# Editing a nanobody against an antibiotic biosynthesis monooxygenase

The target is an antibiotic biosynthesis monooxygenase from Actinomycetes.

Target sequence: MPTVVATIWPKAEHRQAVVDVFRAVVPKVHEEDGCELYALHEADDRLVLVEQWTSGDALQAHLDGPTIVELNAGLNGRTERQADVVIMSPVPLGDPGKGVVVG

Starting nanobody, numbered sequentially along the chain: EVQLVESGGGLVQPGGSLRLSCTTSTSILSFYRLGWYRQAPGKQRELVASILGEVITNYADSMKGRFTISRDNARNTVFLEMNNLTTEDTAVYYCNAKALLFTDDRSEYWGQGTQVTVSS

Predicted starting complex, target first:
């Protein structure tokens, strides 16, 4: 059950436009098979997605799917650098409700 | 920019084994899905195997059980171990890096390819 943290660095003049792309795309990602969590967060100079997928196959299908095509099209020319995507396995510790990312 | 350099191809007899290597110019784990493709004469390029992150692998059905993709992050190297080779495995094998999320740069990089020939 992979957990993903994706970091996107919008150009300052395009930050809202990038958020608007996600506004359109996020509901579509939530309809994809195996999407347990797909949650956009803002920080000072970046946006961060926290994701949970039921399987590696579900994550690979998402990465090859139409929502990624739509994201790529909308983000083209609007970021400072290539998005960083860290794909992780949970290390369950302590209380299951607090020690893993749940979807 | 990402540079991919393949090595390890060559001539091998049927039933033999080869290990292909692809060295990347930088650490690319967080940015790319890495893979091996092949193209035989007169055929379209096809996926052989891919690796996403450290452990999420995908194999074309005909390669399952015979081929293994792996990586050595300390050396920025991706491997394809090929066993029980047949003449149908004769092709140029290409290393590929496909962006996990496209932003501004090239979404996909290819190596120059390494020839694998399976012949008596």
């Amino acid at each position: 059950m992979p957990t993903v943290v994706a970091t996107i660095w919008p150009k300052a003049e395009h930050r809202q436009a990038v958020v608007d792309v996600f506004r359109a795309v996020v509901p579509k990602v939530h309809e994809e098979d195996g999407c347990e969590l797909y949650a956009l967060h803002e920080a000072d100079d970046r946006l961060v997605l926290v994701e949970q997928w039921t399987s590696g196959d579900a994550l690979q299908a998402h990465l090859d799917g139409p929502t990624i095509v739509e994201l790529n099209a909308g983000l083209n020319g609007r970021t400072e650098r290539q998005a960083d995507v860290v794909i992780m396995s949970p290390v369950p510790l302590g209380d299951p409700g607090k020690g893993v990312v749940v979807g | 920019e990402v540079q991919l350099v393949e090595s390890g191809g060559g001539l091998v007899q049927p039933g033999g084994s080869l290990r292909l290597s692809c060295t990347t110019s930088t650490s690319i784990l967080s940015f790319y899905r890495l893979g091996w493709y092949r193209q035989a004469p007169g055929k379209q390029r096809e996926l052989v195997a891919s690796i996403l992150g450290e452990v999420i692998t995908n194999y074309a059905d005909s390669m399952k059980g015979r081929f293994t993709i792996s990586r050595d992050n300390a050396r920025n190297t991706v491997f394809l171990e090929m066993n029980n080779l047949t003449t149908e495995d004769t092709a140029v094998y290409y290393c590929n890096a496909k962006a996990l999320l496209f932003t501004d740069d090239r979404s996909e990089y290819w190596g120059q390819g390494t020839q694998v020939t399976v012949s008596s």

Every structure here is predicted, and every outcome comes from scoring a modelled interface rather than from measurement.

## Step 1: S30→N

What does S30→N, in the binder's CDR1, do to the starting design?

The variant is superior by the score and becomes the running best. S30 hydrogen-bonds to target D84, and its backbone bonds to that of target V85. N30 gives up the D84 bond, keeps the backbone pairing and packs against both residues. The somewhat larger amide may simply fit this strand more closely.

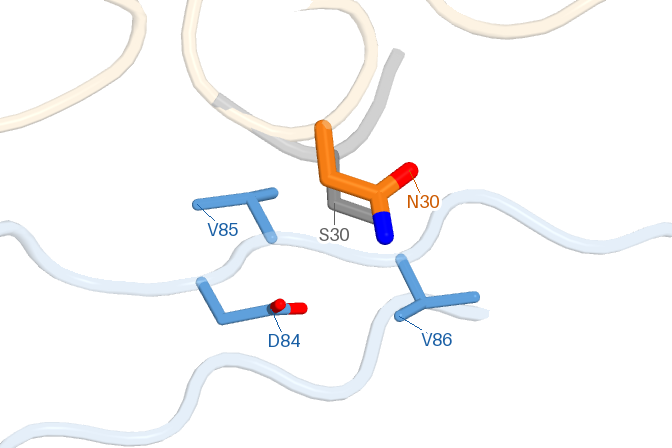
S30→N beside target D84, V85 and V86, with the old side chain gray, the new one orange and target residues blue. The close-ups each come from a single predicted structure, whose polar contacts are dashed; the text follows the consensus of the predictions, so the two can differ.

## Step 2: F31→H

How does the design fare with F31→H, next door in CDR1?

By the score it is inferior, so F31 stays. The phenyl ring lies across target Q82, A83 and D84. Histidine gains a hydrogen bond to the A83 backbone but packs only against Q82, suggesting that the polar bond does not repay the lost coverage.

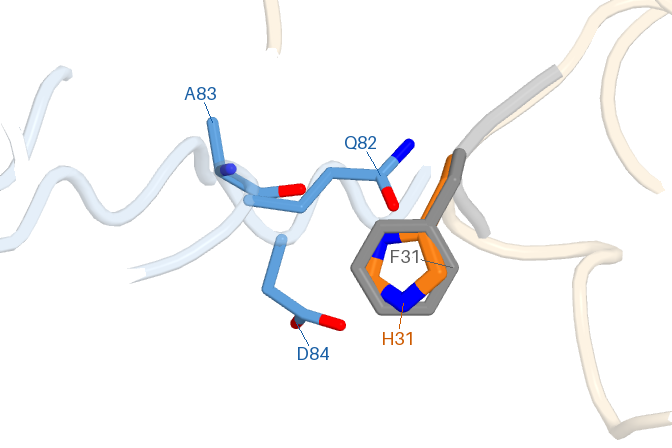
F31→H with target Q82, A83 and D84.

## Step 3: A99→S

What follows when A99→S adds a hydroxyl in CDR3?

The result is far inferior by the score and is discarded. A99 only grazes target Q82, and the serine variant cannot be placed reliably on the target. So faint a contact does not explain so large a drop.

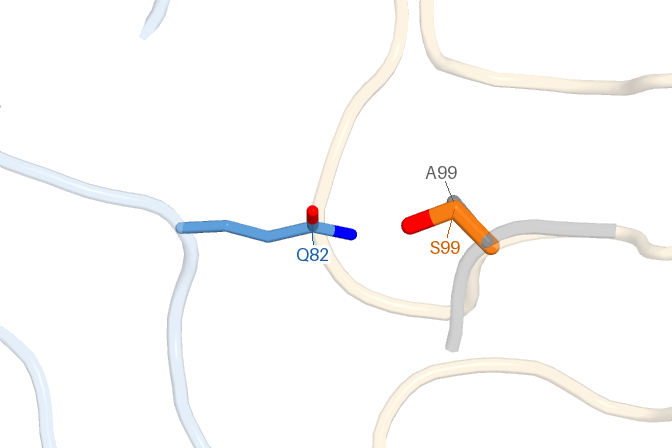
A99→S near target Q82, with the variant laid onto the earlier pose.

## Step 4: N30→Y, R33→N, L52→I, L101→Q

How do N30→Y and R33→N in CDR1, L52→I in CDR2 and L101→Q in CDR3 fare together?

They leave the design far inferior by the score, and none is kept. In the running best, N30 pairs with target V85 and R33 forms a salt bridge with target D64. L52 rests on target L59, L63 and I87, and L101 on target I8, L71 and A83. The variant has no dependable pose. A polar glutamine may suit those nonpolar surroundings poorly, but no single edit can be blamed.

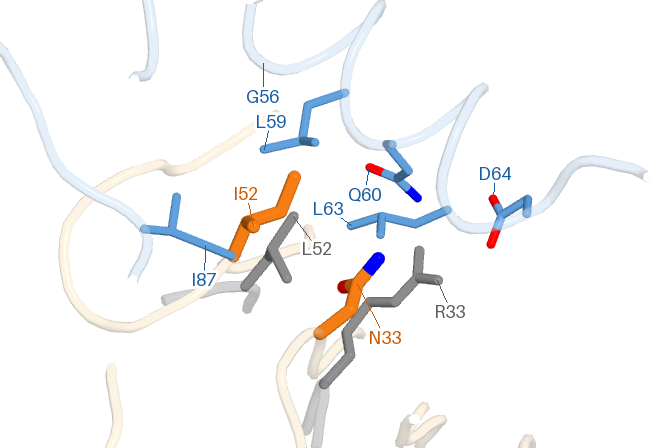
L52→I and R33→N among target G56, L59, Q60, L63, D64 and I87.

## Step 5: F102→P, D104→G

What is the effect of F102→P with D104→G in CDR3?

Far inferior by the score, the pair is dropped. F102 lies against target N72, L75 and T79, with a backbone hydrogen bond to N72, while D104 brushes target G77 and T79. Proline restricts a backbone and glycine loosens it, so the loop may change shape, though the variant's placement is too uncertain to show this.

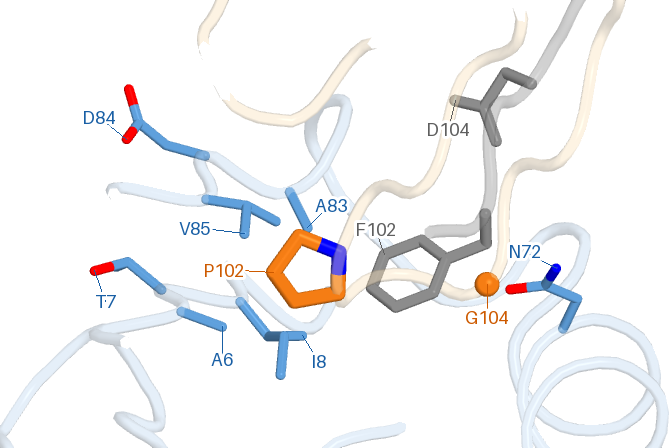
F102→P and D104→G laid onto the earlier pose, near target residues including I8, N72 and A83.

## Step 6: N30→S, I56→L, L101→F, R106→N

What happens when the reversion N30→S joins I56→L in CDR2 and L101→F and R106→N in CDR3?

This design is far inferior by the score, and the running best stands. S30 now only skims target V85. Binder position 56 trades target P2 and Q60 for L59, and F101 meets target L63 and I68 instead of I8, L71 and A83. N106 brushes target N72, while binder Y32 loses target Q82. The cost may be spread across the loops.

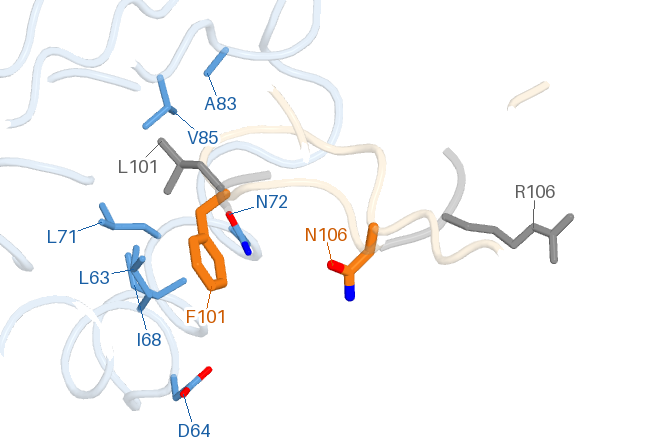
L101→F and R106→N with target residues including L63, I68, L71 and N72.

## Step 7: N30→H

Where does N30→H alone leave the design?

It is far inferior by the score, so N30 remains. H30 leaves target D84 and V85 for packing and a backbone hydrogen bond at Q82. The binder shifts, bringing its Y32 onto target L63 but pulling its F31 off target Q82, A83 and D84. The bulkier ring probably cannot sit where asparagine does.

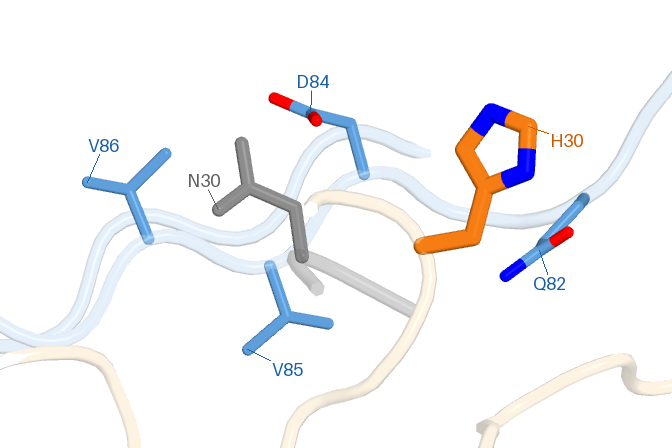
N30→H with target Q82, D84, V85 and V86.

## Step 8: F31→W, Y32→H, R33→K, L52→I

What comes of F31→W, Y32→H and R33→K in CDR1, plus L52→I in CDR2?

The score rates the set far inferior, and it is not carried forward. K33 preserves the salt bridge to target D64, but W31 retains only target D84, H32 loses the tyrosine's hold on target Q82, and I52 loses target L59. Binder N30 also loses its backbone pairing with target V85. Related side chains seem not to be interchangeable here, although their separate costs are unknown.

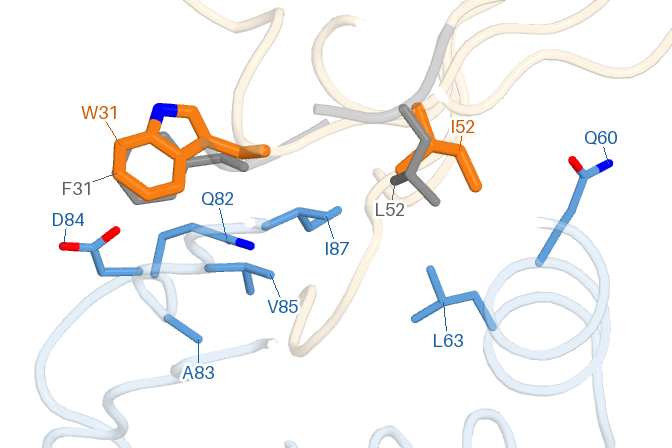
L52→I and F31→W with target residues including L63, Q82, D84 and I87.

## Step 9: L100→N, T103→V

How does the design respond to L100→N and T103→V in CDR3?

It comes out far inferior by the score, leaving the running best unchanged. L100 packs against target V85, whereas N100 only grazes target Q82. V103 rests on Q82 as threonine does. The binder moves, its R33 reaching target Q60 while N30 and F31 lose contacts along the target's Q82–V85 stretch. That uncompensated loss may account for the result.

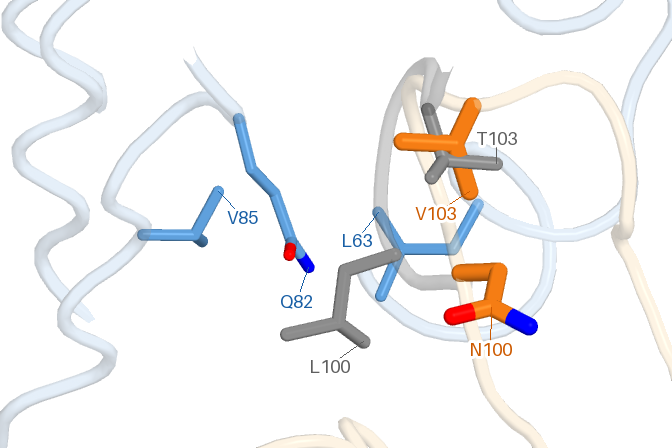
T103→V and L100→N with target L63, Q82 and V85.

## Step 10: G53→P

What does G53→P do in CDR2?

The proline variant is inferior by the score, and glycine stays. A glancing contact with target I87 becomes real packing, but binder Y32 stops packing on target Q82. Proline's rigid backbone may impose an adjustment that outweighs the local gain.

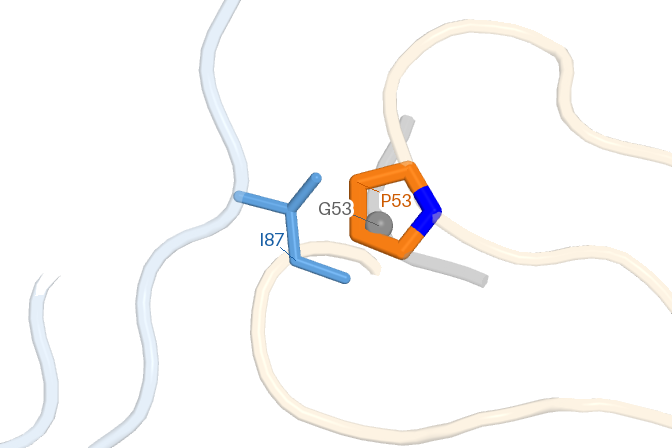
G53→P beside target I87.

## Step 11: L100→N, F102→P

What results from pairing L100→N with F102→P in CDR3?

By the score the pair is far inferior, and it is set aside. N100 keeps target V85, adds Q82 and hydrogen-bonds to the A83 backbone. P102, however, only brushes target N72, giving up the phenylalanine's packing there and on L75 and T79. The pose moves, again costing binder N30 and F31 contacts, and the asparagine's gains apparently fall short.

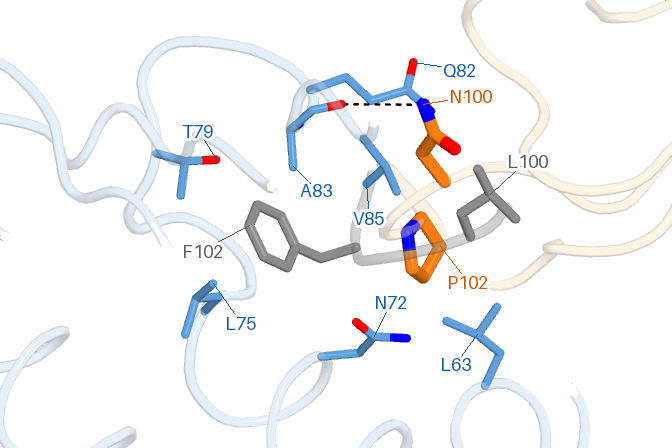
F102→P and L100→N with target residues including N72, L75, A83 and V85.

## Step 12: R33→T, I56→V, T57→Q, A99→S

How do R33→T in CDR1, I56→V and T57→Q in CDR2, and A99→S in CDR3 compare with the running best?

Together they are far inferior by the score and are discarded. The edits remove the charge that pairs with target D64, shorten the side chain lying on target P2, G56 and Q60, and alter residues that skim Q60 and Q82. No reliable pose emerges. Given step 3, A99→S could be enough to cause the drop.

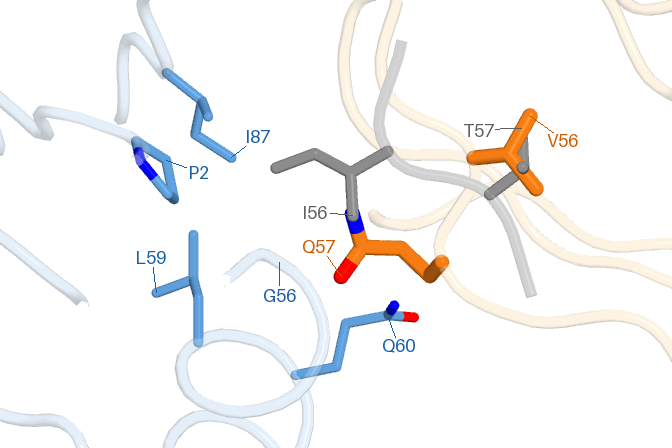
I56→V and T57→Q laid onto the earlier pose, with target P2, G56, L59, Q60 and I87.

## Step 13: R33→L, L100→N, L101→Y, F102→P

What happens with R33→L in CDR1 alongside L100→N, L101→Y and F102→P in CDR3?

The combination is superior by the score and becomes the running best. In a shifted pose, Y101 packs against target I68, L71, L75 and A83 and pairs backbone to backbone with A83. N100 lies on target V85, hydrogen-bonds to the A83 backbone and uses its own backbone to bond to Q82. P102 rests on target N72 and L75.

L33 exchanges the salt bridge with target D64 for packing on Q60. Binder Y32 now hydrogen-bonds to target D64 and the L63 backbone, while binder N30 and F31 lose contacts along the Q82–V85 stretch. Since L100→N and F102→P are far inferior as a pair, R33→L, L101→Y or both must make the difference. Plausibly, tyrosine supplies helix packing that leaves with F102.

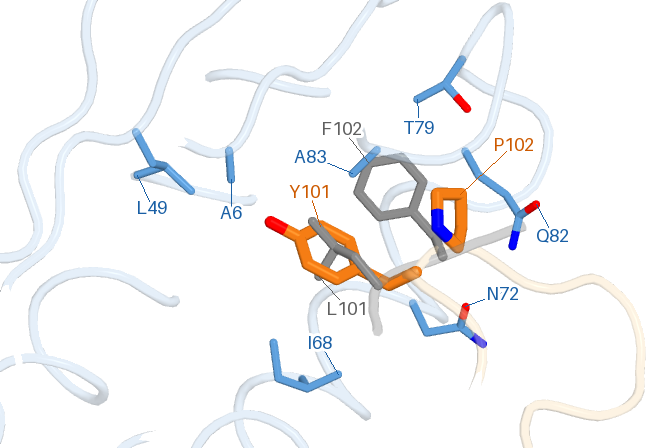
L101→Y and F102→P with target residues including I68, N72, Q82 and A83.

## Step 14: N100→Y

What does N100→Y change in CDR3?

It makes the design inferior by the score, so N100 is retained. Tyrosine still packs on target V85 but lacks the hydrogen bonds to Q82 and A83. The binder shifts, and its Y101 loses target I68 while gaining N72 and Q82. In this loop, a compact amide appears to suit the target backbone better than a large ring.

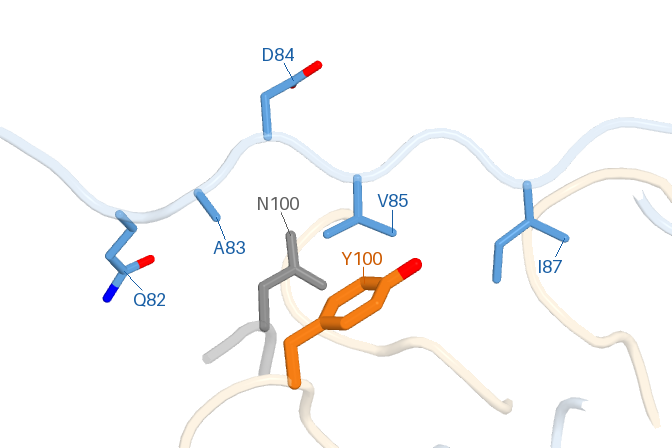
N100→Y with target Q82, A83, D84, V85 and I87.

## Step 15: V55→T, T103→V

How does V55→T in CDR2 fare with T103→V in CDR3?

Superior by the score, this variant takes over as the running best. Both edits change polarity while roughly preserving shape. V55 skims target I87, M88 and S89, and T55 only S89. V103 keeps the threonine's backbone hydrogen bond to target N72. Elsewhere, binder N30 gains packing and a backbone hydrogen bond with target Q82. The edited residues' own contacts do not explain the gain, and neither can take sole credit.

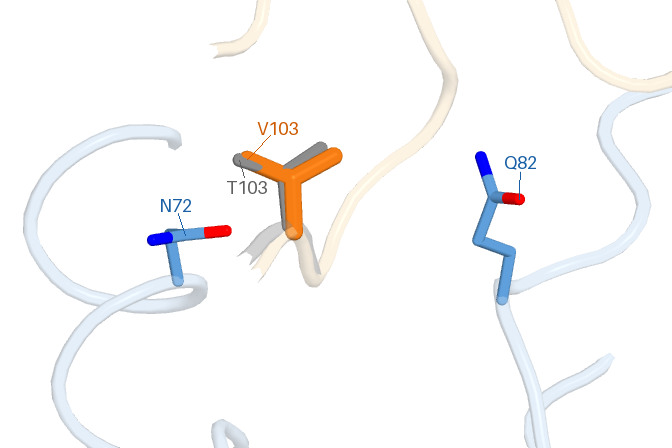
T103→V with target N72 and Q82.

## Step 16: T55→V, A99→P, P102→F, V103→P

What follows from T55→V in CDR2 with A99→P, P102→F and V103→P in CDR3?

The outcome is far inferior by the score, and none is adopted. Binder positions 55 and 99 remain marginal contacts. F102 spreads over target I8, L71, N72, L75 and A83, but binder Y101 loses L71 and L75. P103 packs on target Q82 without the valine's bond to N72. The aromatic rings may compete for one surface, and the new prolines may strain the loop.

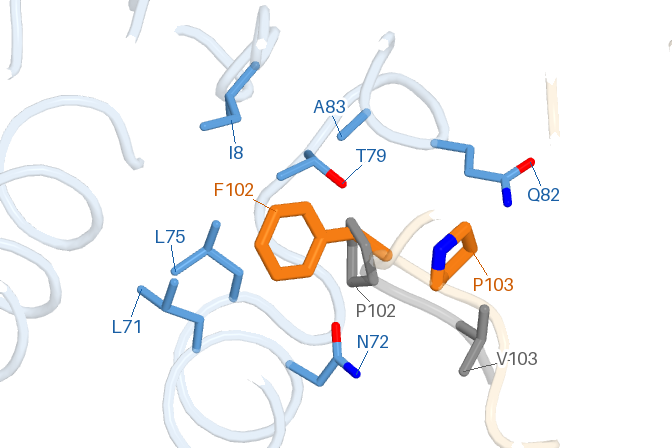
P102→F and V103→P with target residues including I8, L71, N72, L75 and Q82.

## Step 17: Y32→R, L33→M, L52→E, P102→V

Where do Y32→R and L33→M in CDR1, L52→E in CDR2 and P102→V in CDR3 lead?

They give a design far inferior by the score, so the running best holds. The edits replace the tyrosine bonded to target L63 and D64, the leucine on target Q60 and the proline on target N72, L75 and Q82. They also put a charge where L52 meets target G56, L59, Q60 and I87. Burying glutamate there is probably costly, but without a trustworthy pose the cause stays open.

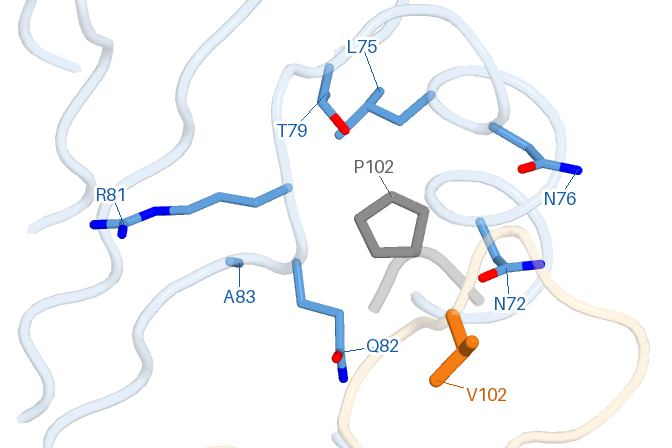
P102→V laid onto the earlier pose, near target residues including N72, L75 and Q82.

## Step 18: T55→D, Y101→V, V103→D, D104→N

What is the result of T55→D in CDR2 with Y101→V, V103→D and D104→N in CDR3?

The score marks the variant as far inferior, and it is dropped. D55 still skims target S89, but V101, D103 and N104 merely graze target Q82. The tyrosine's packing and its backbone pairing with target A83 vanish, and the binder repositions, its framework Y37 bonding to target Q60 and D64. Losing the large ring is a likely contributor, though it is not tested alone.

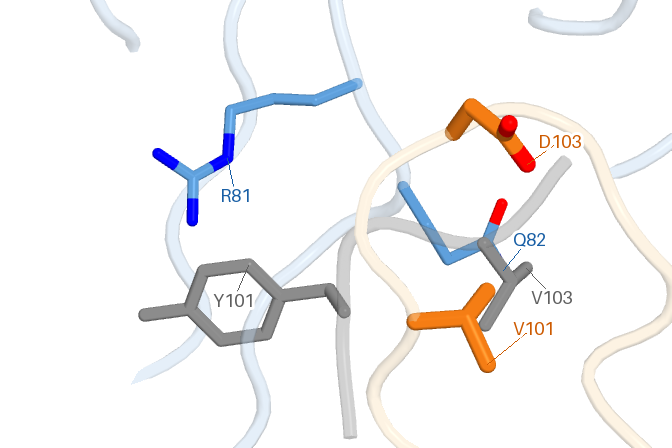
Y101→V and V103→D near target R81 and Q82, with the old binder laid onto the new pose.

## Step 19: I28→L, D104→G

What do I28→L in CDR1 and D104→G in CDR3 bring about?

The pair is far inferior by the score and is not kept. Neither residue at position 28 touches the target steadily, and G104 loses only a faint contact with target N76. Yet binder N30 and N100 both lose backbone hydrogen bonds to target Q82, with N100 turning to target N72. The effect seems indirect, perhaps through altered loop shape.

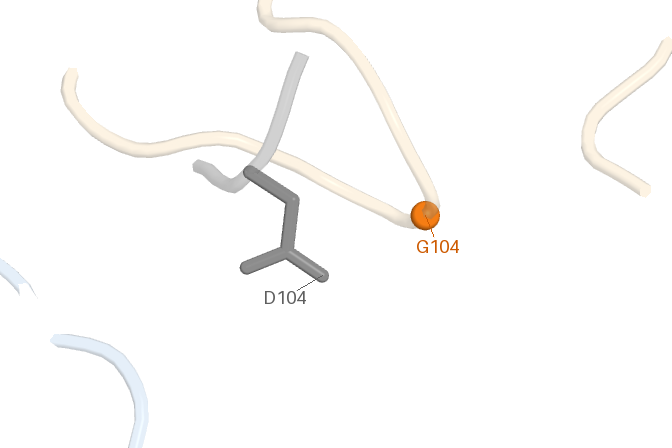
D104→G with the old binder laid onto the new pose and no target residue close enough to draw.

## The resulting design

The overall best is the design from step 15, carrying S30→N, R33→L, V55→T, L100→N, L101→Y, F102→P and T103→V. It is far superior to the start by the score, and its interface is predicted with confidence.

Final sequence: EVQLVESGGGLVQPGGSLRLSCTTSTSILNFYLLGWYRQAPGKQRELVASILGETITNYADSMKGRFTISRDNARNTVFLEMNNLTTEDTAVYYCNAKANYPVDDRSEYWGQGTQVTVSS

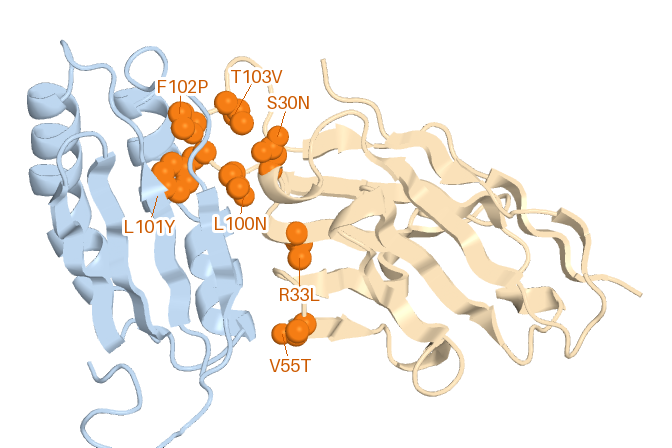
The whole final complex, with the target pale blue, the binder pale orange and side chains that differ from the start as orange spheres.

## What this target wants from a binder

The predictions favor a CDR3 that combines helix packing with hydrogen bonds to the target backbone. Aromatic Y101 covers target I68, L71 and L75, the small amide N100 bonds to target Q82 and A83, and P102 and the V103 backbone hold target N72. These are favored as a set, since N100 and P102 help only when L33 and Y101 accompany them in these designs.

Elsewhere, the favored binder has nonpolar L33, L52 and I56 against the target's G56–Q60 helix segment, with L52 also reaching target I87. Its Y32 hydrogen-bonds to target L63 and D64, positively charged K98 pairs with D64, and compact, polar N30 meets target Q82.

The predictions disfavor histidine at binder positions 30 and 31, proline at 53, serine at 99 and tyrosine at 100, each tried alone. Combined edits argue more tentatively against a charge at 52, a small residue at 101, phenylalanine at 102 beside Y101, and glycine at 104. Even residues that hardly meet the target need care, since editing them can sharply lower predicted binding.